# Design review: an antibody Fv against a bacterial DUF2630 family protein

A proline sits at the center of a short loop between helices in the target, a bacterial DUF2630 family protein. Acidic and basic side chains surround it, making a site of mixed charge.

Target sequence: MRFADDATIEAYREAWSAWQKQLDHLHRVFLDGEPIRPDQLKGLLGREARAKERWEAARRKLLGLDSPLAEPGGKPAEGGNPFK

Starting Fv: VH: QVQLVQSGAEVKKPGASVKVSCKAFGYTFTDHVTHWVRQAPGQGLEWVGWINPGRGTTRYAQKFQGRVTMTRDTSISTAYMELSRLRSDDTAVYYCARYDTTSYEYIDSWGQGTMVTVSS VL: DIQMTQSPSSVSASVGDRVTIACQASQYIDNEVNWYQQRPGKAPQLLIYAASNLHSGVPSRFSGSGSGTDFTLTINSLQPEDFATYYCQQDFDTPWTFGGGTKLEIK

Folding the sequences together gives this model.
Amino acid sequence: MRFADDATIEAYREAWSAWQKQLDHLHRVFLDGEPIRPDQLKGLLGREARAKERWEAARRKLLGLDSPLAEPGGKPAEGGNPFK
Amino acid sequence: QVQLVQSGAEVKKPGASVKVSCKAFGYTFTDHVTHWVRQAPGQGLEWVGWINPGRGTTRYAQKFQGRVTMTRDTSISTAYMELSRLRSDDTAVYYCARYDTTSYEYIDSWGQGTMVTVSS
Amino acid sequence: DIQMTQSPSSVSASVGDRVTIACQASQYIDNEVNWYQQRPGKAPQLLIYAASNLHSGVPSRFSGSGSGTDFTLTINSLQPEDFATYYCQQDFDTPWTFGGGTKLEIK
Repeated sequence: MRFADDATIEAYREAWSAWQKQLDHLHRVFLDGEPIRPDQLKGLLGREARAKERWEAARRKLLGLDSPLAEPGGKPAEGGNPFK
Repeated sequence: QVQLVQSGAEVKKPGASVKVSCKAFGYTFTDHVTHWVRQAPGQGLEWVGWINPGRGTTRYAQKFQGRVTMTRDTSISTAYMELSRLRSDDTAVYYCARYDTTSYEYIDSWGQGTMVTVSS
Repeated sequence: DIQMTQSPSSVSASVGDRVTIACQASQYIDNEVNWYQQRPGKAPQLLIYAASNLHSGVPSRFSGSGSGTDFTLTINSLQPEDFATYYCQQDFDTPWTFGGGTKLEIK
């Protein structure tokens, strides 16, 4: 298992922060009674769900679960150098 | 028939506090959020925060966090905004406004405004 | 915080003219922009919500358009009562922020 590069770590941090922002907004509406128009609520639910999906994808990449470079031995699945 | 009636104008010195009241008429006070918005003379509008009178919950703009407190008295359908440690740039008209969280009919119900002047 | 940049800051126009006022958000806010009219000495009044929907009782000469970051308010065939200050406002997330305003003056 190899450790993620800086770009993957940064993408994870951004995805986490973005999801936490939407989740906090959802909690303020449902738990604290922050106002929201009925036509806005569907948008908020969609944004939270999509931000969660992006975070899950970033988490899989950080942990090496979906990357072609995550195979044992560190070689690309296609057998080439991904930088050239 | 929705109406919001605010307390009268106030003149304060720097460092003092002011508490503005906003009495609601023509609707169930606890069913709707009350917003506070201010406007400095000759300038634009600035959101201060909201109070949910039914739950007693509040949210303030970061700029006012630590200096503003919003409360309510549900027995007299009245919201309050208190701003402490006043300074000259707090001079503004302060409005309360009702936001209807269930329809658009009452989204623009505003109080008449309360002028708060901060001068030495 | 989401910044709302409104232009122009003022405009001179005559009765019967068409005026367009622009508002730009510092980030994507879908269609969650409202427009207000404020006459001197009065509280603001809602004109347009969700970018393009007229509030009850607002004349059809007012219209709104836009999505994402760029929004416009258009007033067709100006009437004497339309000379006021106009504000855009986002309600996508708190803090709710307003544009700087556009003062519409009689030429």

All structures and binding effects described here come from computation, and none from measurement. Residues are numbered sequentially along each chain, not by an antibody scheme. Each step is compared with the parent, the best design up to that point.

## 1. Heavy-chain Glu105Tyr

The thing to know about heavy-chain Glu105Tyr is that it leaves the predicted interaction with the target about the same. An aromatic ring replaces an acid in CDR-H3, but neither version docks reliably enough for contacts to be read. The starting design remains the parent.

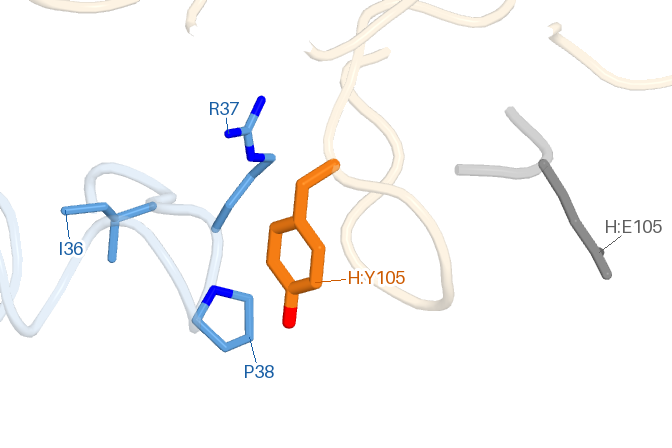
Heavy-chain Glu105Tyr is overlaid on the new pose near target Ile36, Arg37 and Pro38, with the old side chain gray, the new one orange and target residues blue. Only one of the repeated predictions is pictured each time, with dashes for its possible hydrogen bonds; a bond that most other predictions lack is treated as absent in the text.

## 2. Heavy-chain Arg59Thr

Our calculations indicate that heavy-chain Arg59Thr disfavors complex formation. CDR-H2 trades a long, positive side chain for a short, neutral one. Reach or charge may matter here, though the binding geometry is too uncertain to say, and Arg59 stays.

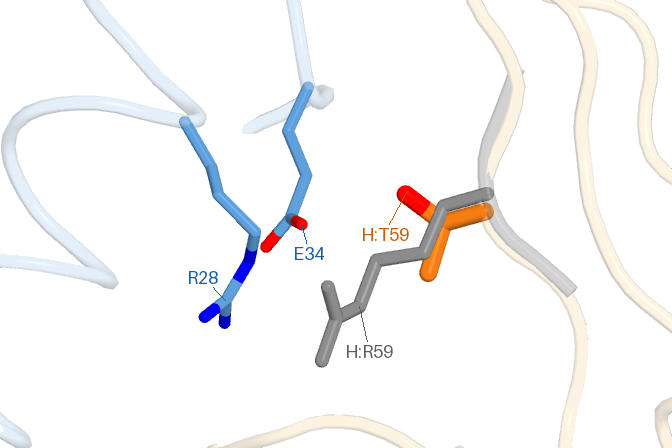
Heavy-chain Arg59Thr is shown with target Arg28 and Glu34.

## 3. Heavy-chain Val33Asp and Thr101Val

When you put heavy-chain Val33Asp and Thr101Val into the binder, predicted affinity falls. The first adds a charge to CDR-H1, and the second removes a hydroxyl from CDR-H3. Their effects cannot be separated, no dependable pose emerges, and both are dropped.

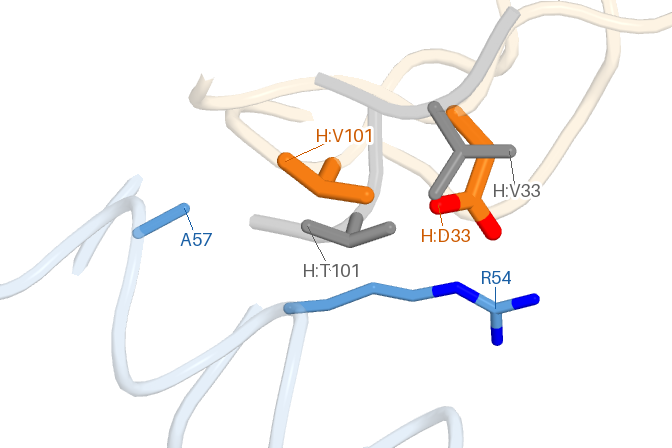
Heavy-chain Val33Asp and Thr101Val are overlaid on the new pose with target Arg54 and Ala57.

## 4. Light-chain Thr94Arg

The point about light-chain Thr94Arg is that it weakens the modelled interaction. A bulky cation in CDR-L3 may fit less well than a small hydroxyl side chain, but the unsettled docking cannot confirm this. The parent keeps Thr94.

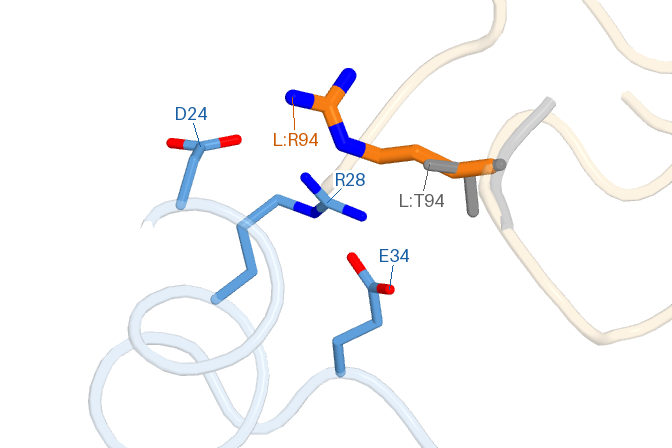
Light-chain Thr94Arg is shown with target Asp24, Arg28 and Glu34.

## 5. Heavy-chain Tyr99Asp

Our calculations indicate that heavy-chain Tyr99Asp is roughly neutral toward complex formation. Exchanging a ring for an acid in CDR-H3 is a substantial chemical change, yet with neither design securely placed, the tie says little about the position. Tyr99 is retained.

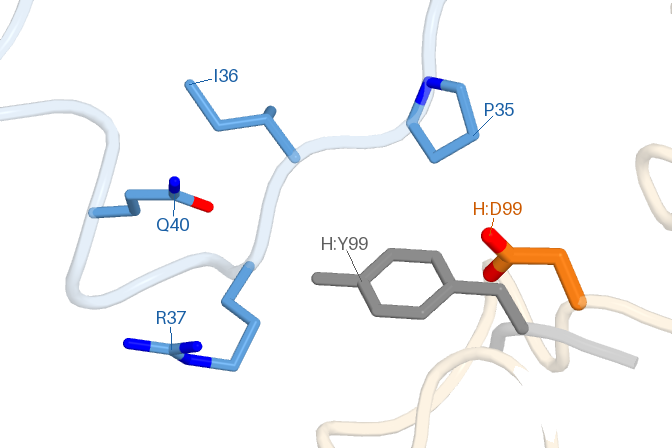
Heavy-chain Tyr99Asp is shown with target Pro35, Ile36, Arg37 and Gln40.

## 6. Light-chain Phe92Leu

With light-chain Phe92Leu in the binder, predicted affinity falls. Leucine keeps this CDR-L3 position hydrophobic, so the ring's size or flat shape may count, although there are no trustworthy contacts to compare. Phe92 stays.

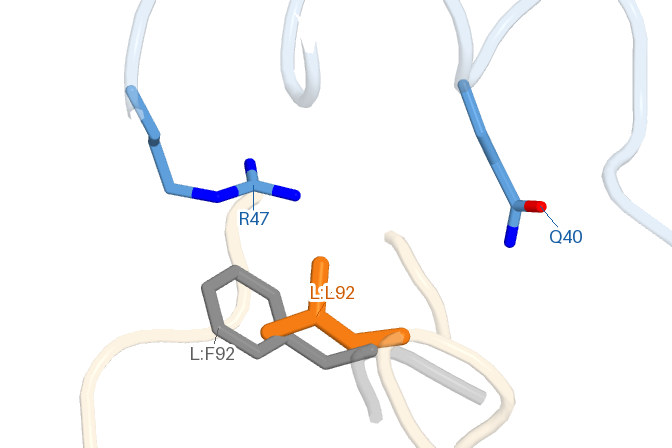
Light-chain Phe92Leu is shown with target Gln40 and Arg47.

## 7. Light-chain Asp93Glu

The thing to know about light-chain Asp93Glu is that it is predicted to weaken the interaction. This CDR-L3 mutation preserves the charge and adds a methylene group, which suggests that length matters. The pose is still unresolved, and the parent stands.

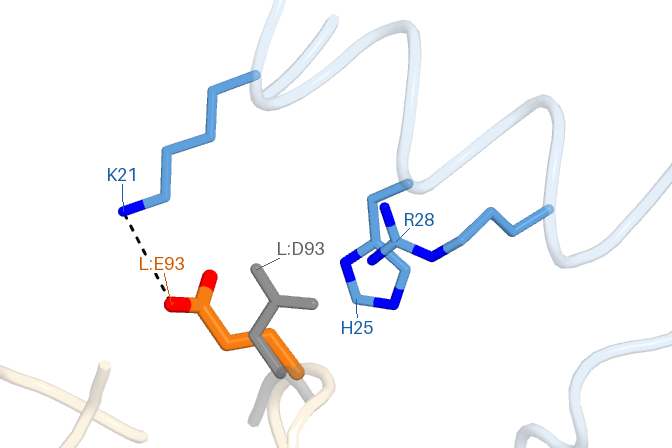
Light-chain Asp93Glu is shown with target Lys21, His25 and Arg28.

## 8. Light-chain Asp93Ser and Thr94Arg

The calculations indicate that light-chain Asp93Ser and Thr94Arg together disfavor complex formation. CDR-L3 loses an acid and gains a base, again without a reliable pose. Thr94Arg is already unfavorable alone, so the serine's share is unclear. Neither is kept.

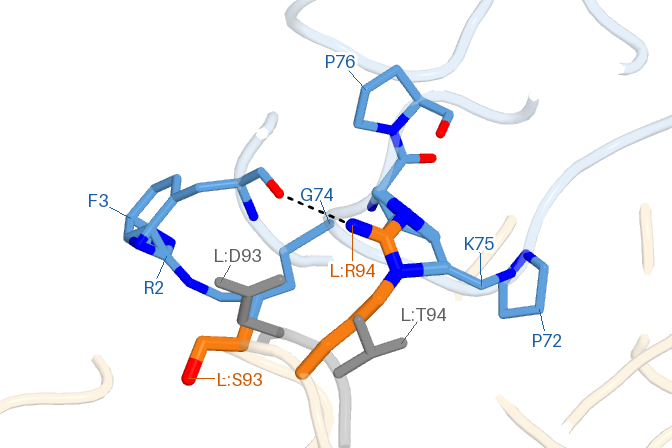
Light-chain Asp93Ser and Thr94Arg are overlaid on the new pose with target residues including Arg2, Phe3, Lys75 and Pro76.

## 9. Heavy-chain Arg55Leu and Glu105Tyr

When you put heavy-chain Arg55Leu and Glu105Tyr into the binder, predicted affinity rises. The complex now has a well-defined pose. Heavy-chain Tyr105 lies against target Ile36, Arg37 and Pro38 and makes a backbone hydrogen bond to that arginine, while Leu55 in CDR-H2 only grazes target Asp32 and Gly33.

Since the tyrosine alone changes little in step 1, Arg55Leu appears to make the difference, either by itself or in cooperation with it. The leucine's faint contacts do not explain why. Both mutations enter the parent.

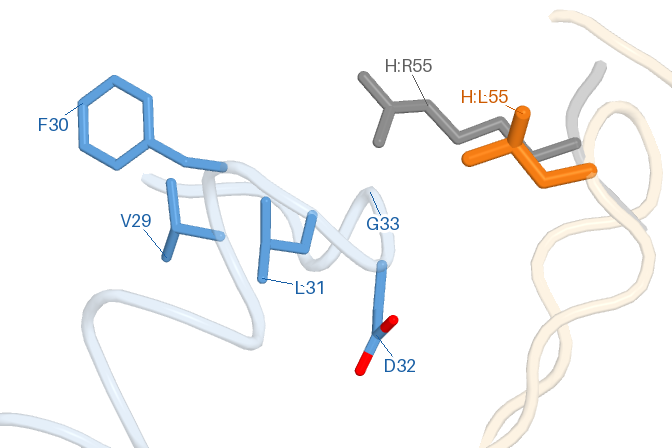
Heavy-chain Arg55Leu is shown with target Val29, Phe30, Leu31, Asp32 and Gly33.

## 10. Heavy-chain Tyr105Asp

What matters about heavy-chain Tyr105Asp is that it weakens the predicted interaction. The tyrosine's packing along target Ile36, Arg37 and Pro38 disappears with its backbone hydrogen bond, and aspartate finds no lasting partner.

Heavy-chain Trp50 and Tyr104 gain packing against target Pro35 and Asp39, respectively, but light-chain Asp93 and Thr94 lose their hydrogen bonds to target His25 and Arg28. A broad ring probably covers this stretch better than a short acid can. Tyr105 stays.

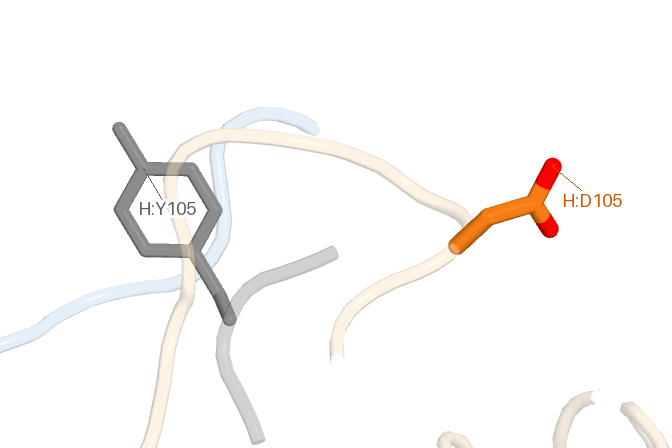
Heavy-chain Tyr105Asp is overlaid on the new pose, with no target residue near enough to draw.

## 11. Heavy-chain Tyr104Ser

Our calculations indicate that heavy-chain Tyr104Ser favors complex formation. This CDR-H3 tyrosine only brushes target Arg37, and serine makes no consistent contact, so the benefit is probably indirect. Light-chain Asp91 gains a hydrogen bond to target Gln40, while light-chain Glu32 loses its salt bridge with target Arg37. Removing an underused ring may let the light chain settle differently. Ser104 is carried forward.

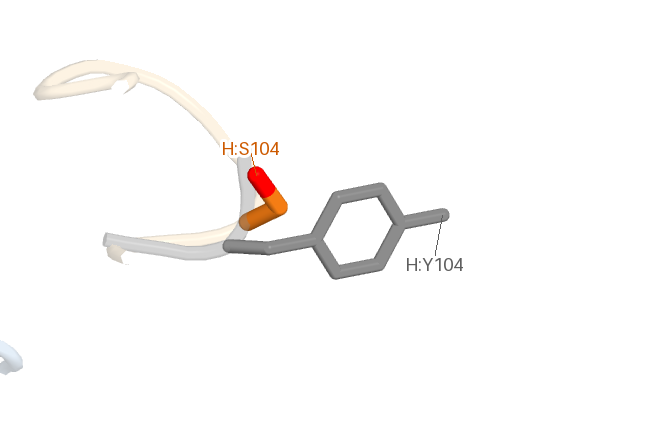
Heavy-chain Tyr104Ser is shown with no target residue close enough to include.

## 12. Light-chain Phe92Lys

When light-chain Phe92Lys goes into the binder, predicted affinity falls. Phenylalanine rests against target Arg47, whereas lysine brings a like charge close to it. The lysine hydrogen-bonds to target Gln40, but light-chain Glu32 and Asp91 lose their bonds to that residue, and light-chain Asp93 loses its bond to target His25. Repulsion and lost contacts plausibly outweigh the new bond. Phe92 is retained.

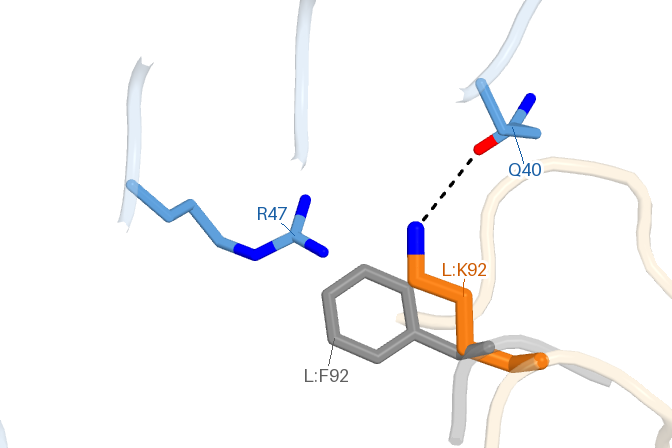
Light-chain Phe92Lys is shown with target Gln40 and Arg47.

## 13. Light-chain Glu32Gln

The thing to know about light-chain Glu32Gln is that it strengthens the modelled interaction. The CDR-L1 side chain still packs against target Gln40 but stops hydrogen-bonding to it. Light-chain Asp30 gains a bond to that target residue as light-chain Asp91 loses one.

Farther away, heavy-chain Leu55 settles against target Asp32, and heavy-chain Arg59 forms a salt bridge with target Asp24. The glutamate has lacked its salt bridge since step 11, so a neutral residue may be easier to accommodate. Gln32 joins the parent.

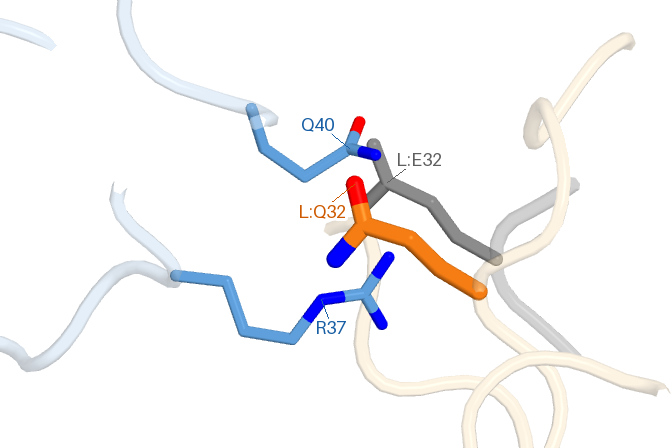
Light-chain Glu32Gln is shown with target Arg37 and Gln40.

## 14. Heavy-chain Asn52Ser

Our calculations indicate that heavy-chain Asn52Ser strongly disfavors complex formation. This CDR-H2 asparagine hydrogen-bonds to the backbone of target Gly33, and serine holds no stable contact. Glycine leaves its backbone accessible, but serine is probably too short to reach it. The parent keeps Asn52.

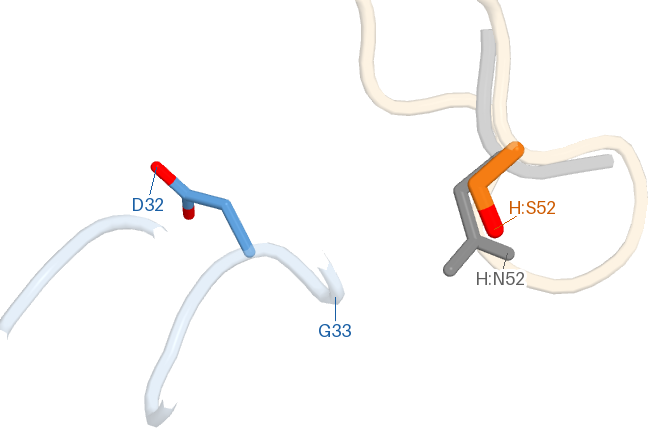
Heavy-chain Asn52Ser is shown with target Asp32 and Gly33.

## 15. Light-chain Gln32Ser

When you put light-chain Gln32Ser into the binder, predicted affinity rises. Packing against target Gln40 gives way to a hydrogen bond. Light-chain Asp91 gains a salt bridge with target Arg37 and a backbone hydrogen bond to target Gln40, and heavy-chain Arg59 switches its salt bridge from target Asp24 to Glu34.

The contacts gained in step 13 by heavy-chain Leu55 and light-chain Asp30 are lost. The small hydroxyl side chain may satisfy the target glutamine while leaving room for light-chain Asp91. Ser32 is carried forward.

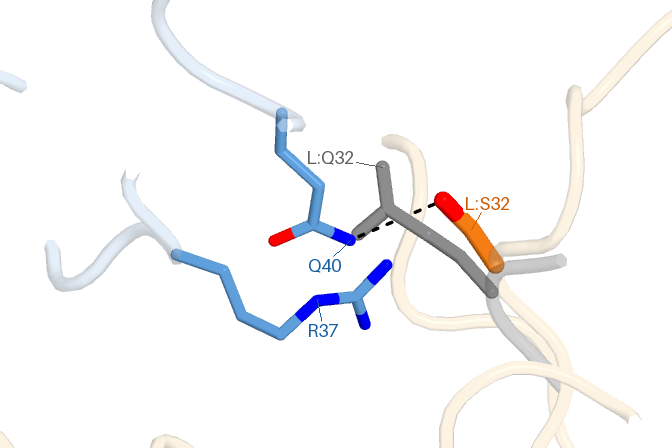
Light-chain Gln32Ser is shown with target Arg37 and Gln40.

## 16. Light-chain Thr94Trp

The point about light-chain Thr94Trp is that it weakens the predicted interaction. Threonine hydrogen-bonds to target Arg28, whereas tryptophan merely skims target Arg28 and Glu34. Heavy-chain Trp50 gains packing against target Pro35, but target Glu34 loses both its hydrogen bond with that residue and its salt bridge with heavy-chain Arg59. Together with step 4, this suggests that bulk is poorly tolerated here. Thr94 stays.

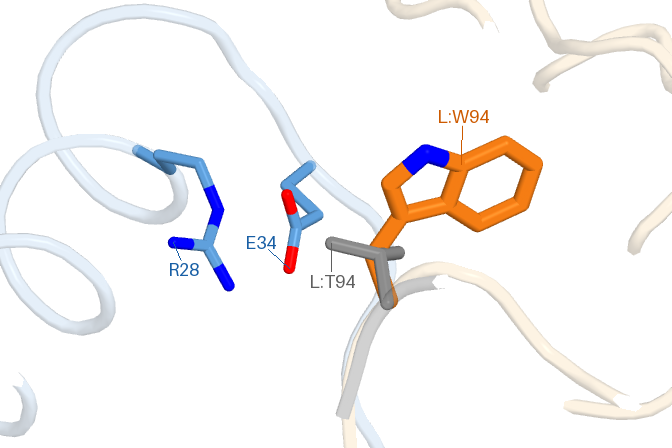
Light-chain Thr94Trp is shown with target Arg28 and Glu34.

## 17. Light-chain Phe92Val

The calculations indicate that light-chain Phe92Val strongly disfavors complex formation. The ring's packing against target Arg47 is replaced by glancing contacts with target His25, Gln40 and Arg47. Leucine, lysine and valine all fall short of phenylalanine, consistent with an aromatic face suiting the arginine, perhaps through a cation–π interaction. The parent is unchanged.

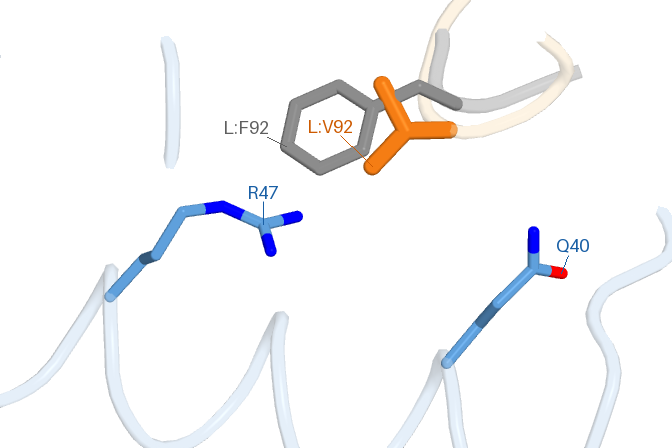
Light-chain Phe92Val is shown with target Gln40 and Arg47.

## The final design and what the target wants

The best design is the parent from step 15, carrying heavy-chain Arg55Leu, Tyr104Ser and Glu105Tyr and light-chain Glu32Ser. Its predicted binding is far better than that of the start, and its interface is modelled with confidence.

Final Fv: VH: QVQLVQSGAEVKKPGASVKVSCKAFGYTFTDHVTHWVRQAPGQGLEWVGWINPGLGTTRYAQKFQGRVTMTRDTSISTAYMELSRLRSDDTAVYYCARYDTTSSYYIDSWGQGTMVTVSS VL: DIQMTQSPSSVSASVGDRVTIACQASQYIDNSVNWYQQRPGKAPQLLIYAASNLHSGVPSRFSGSGSGTDFTLTINSLQPEDFATYYCQQDFDTPWTFGGGTKLEIK

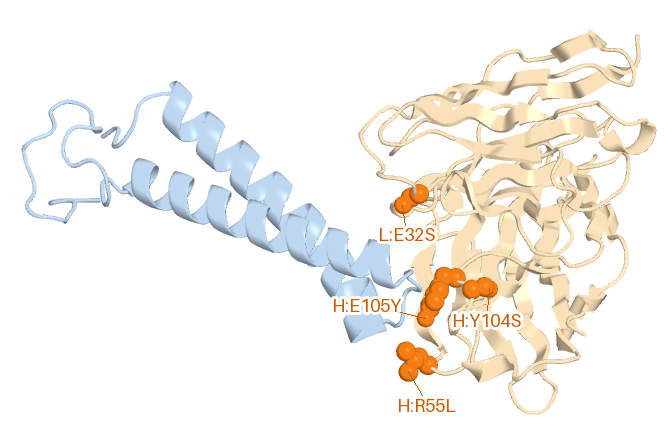
The whole final complex shows the target in pale blue and the binder in pale orange, with side chains that differ from the start as orange spheres.

The predictions favor a heavy chain that holds the target loop, with Asn52 reaching the backbone of target Gly33 and an aromatic Tyr105 covering target Arg37 and Pro38. Heavy-chain Val33, Tyr99 and Thr101 surround the central proline, target Pro35, although their individual value is unestablished. Heavy-chain Trp50 and Arg59 give target Glu34 a hydrogen bond and a salt bridge, and heavy-chain Thr57 bonds to the backbone of target Asp32.

In the light chain, they favor an aromatic ring at position 92 against target Arg47 and small hydroxyl side chains at 32 and 94 for target Gln40 and Arg28. Short acids complete the surface: light-chain Asp91 engages target Arg37 and Gln40, and light-chain Asp93 engages target His25 and Arg28.

Heavy-chain positions 55 and 104 contribute little direct contact, and leucine and serine fare better there than the larger originals. The predictions argue against an acid at heavy-chain 105, threonine at heavy-chain 59, a longer acid at light-chain 93 and bulk at light-chain 94. Above all, they argue against shortening heavy-chain Asn52 or giving up the ring of light-chain Phe92.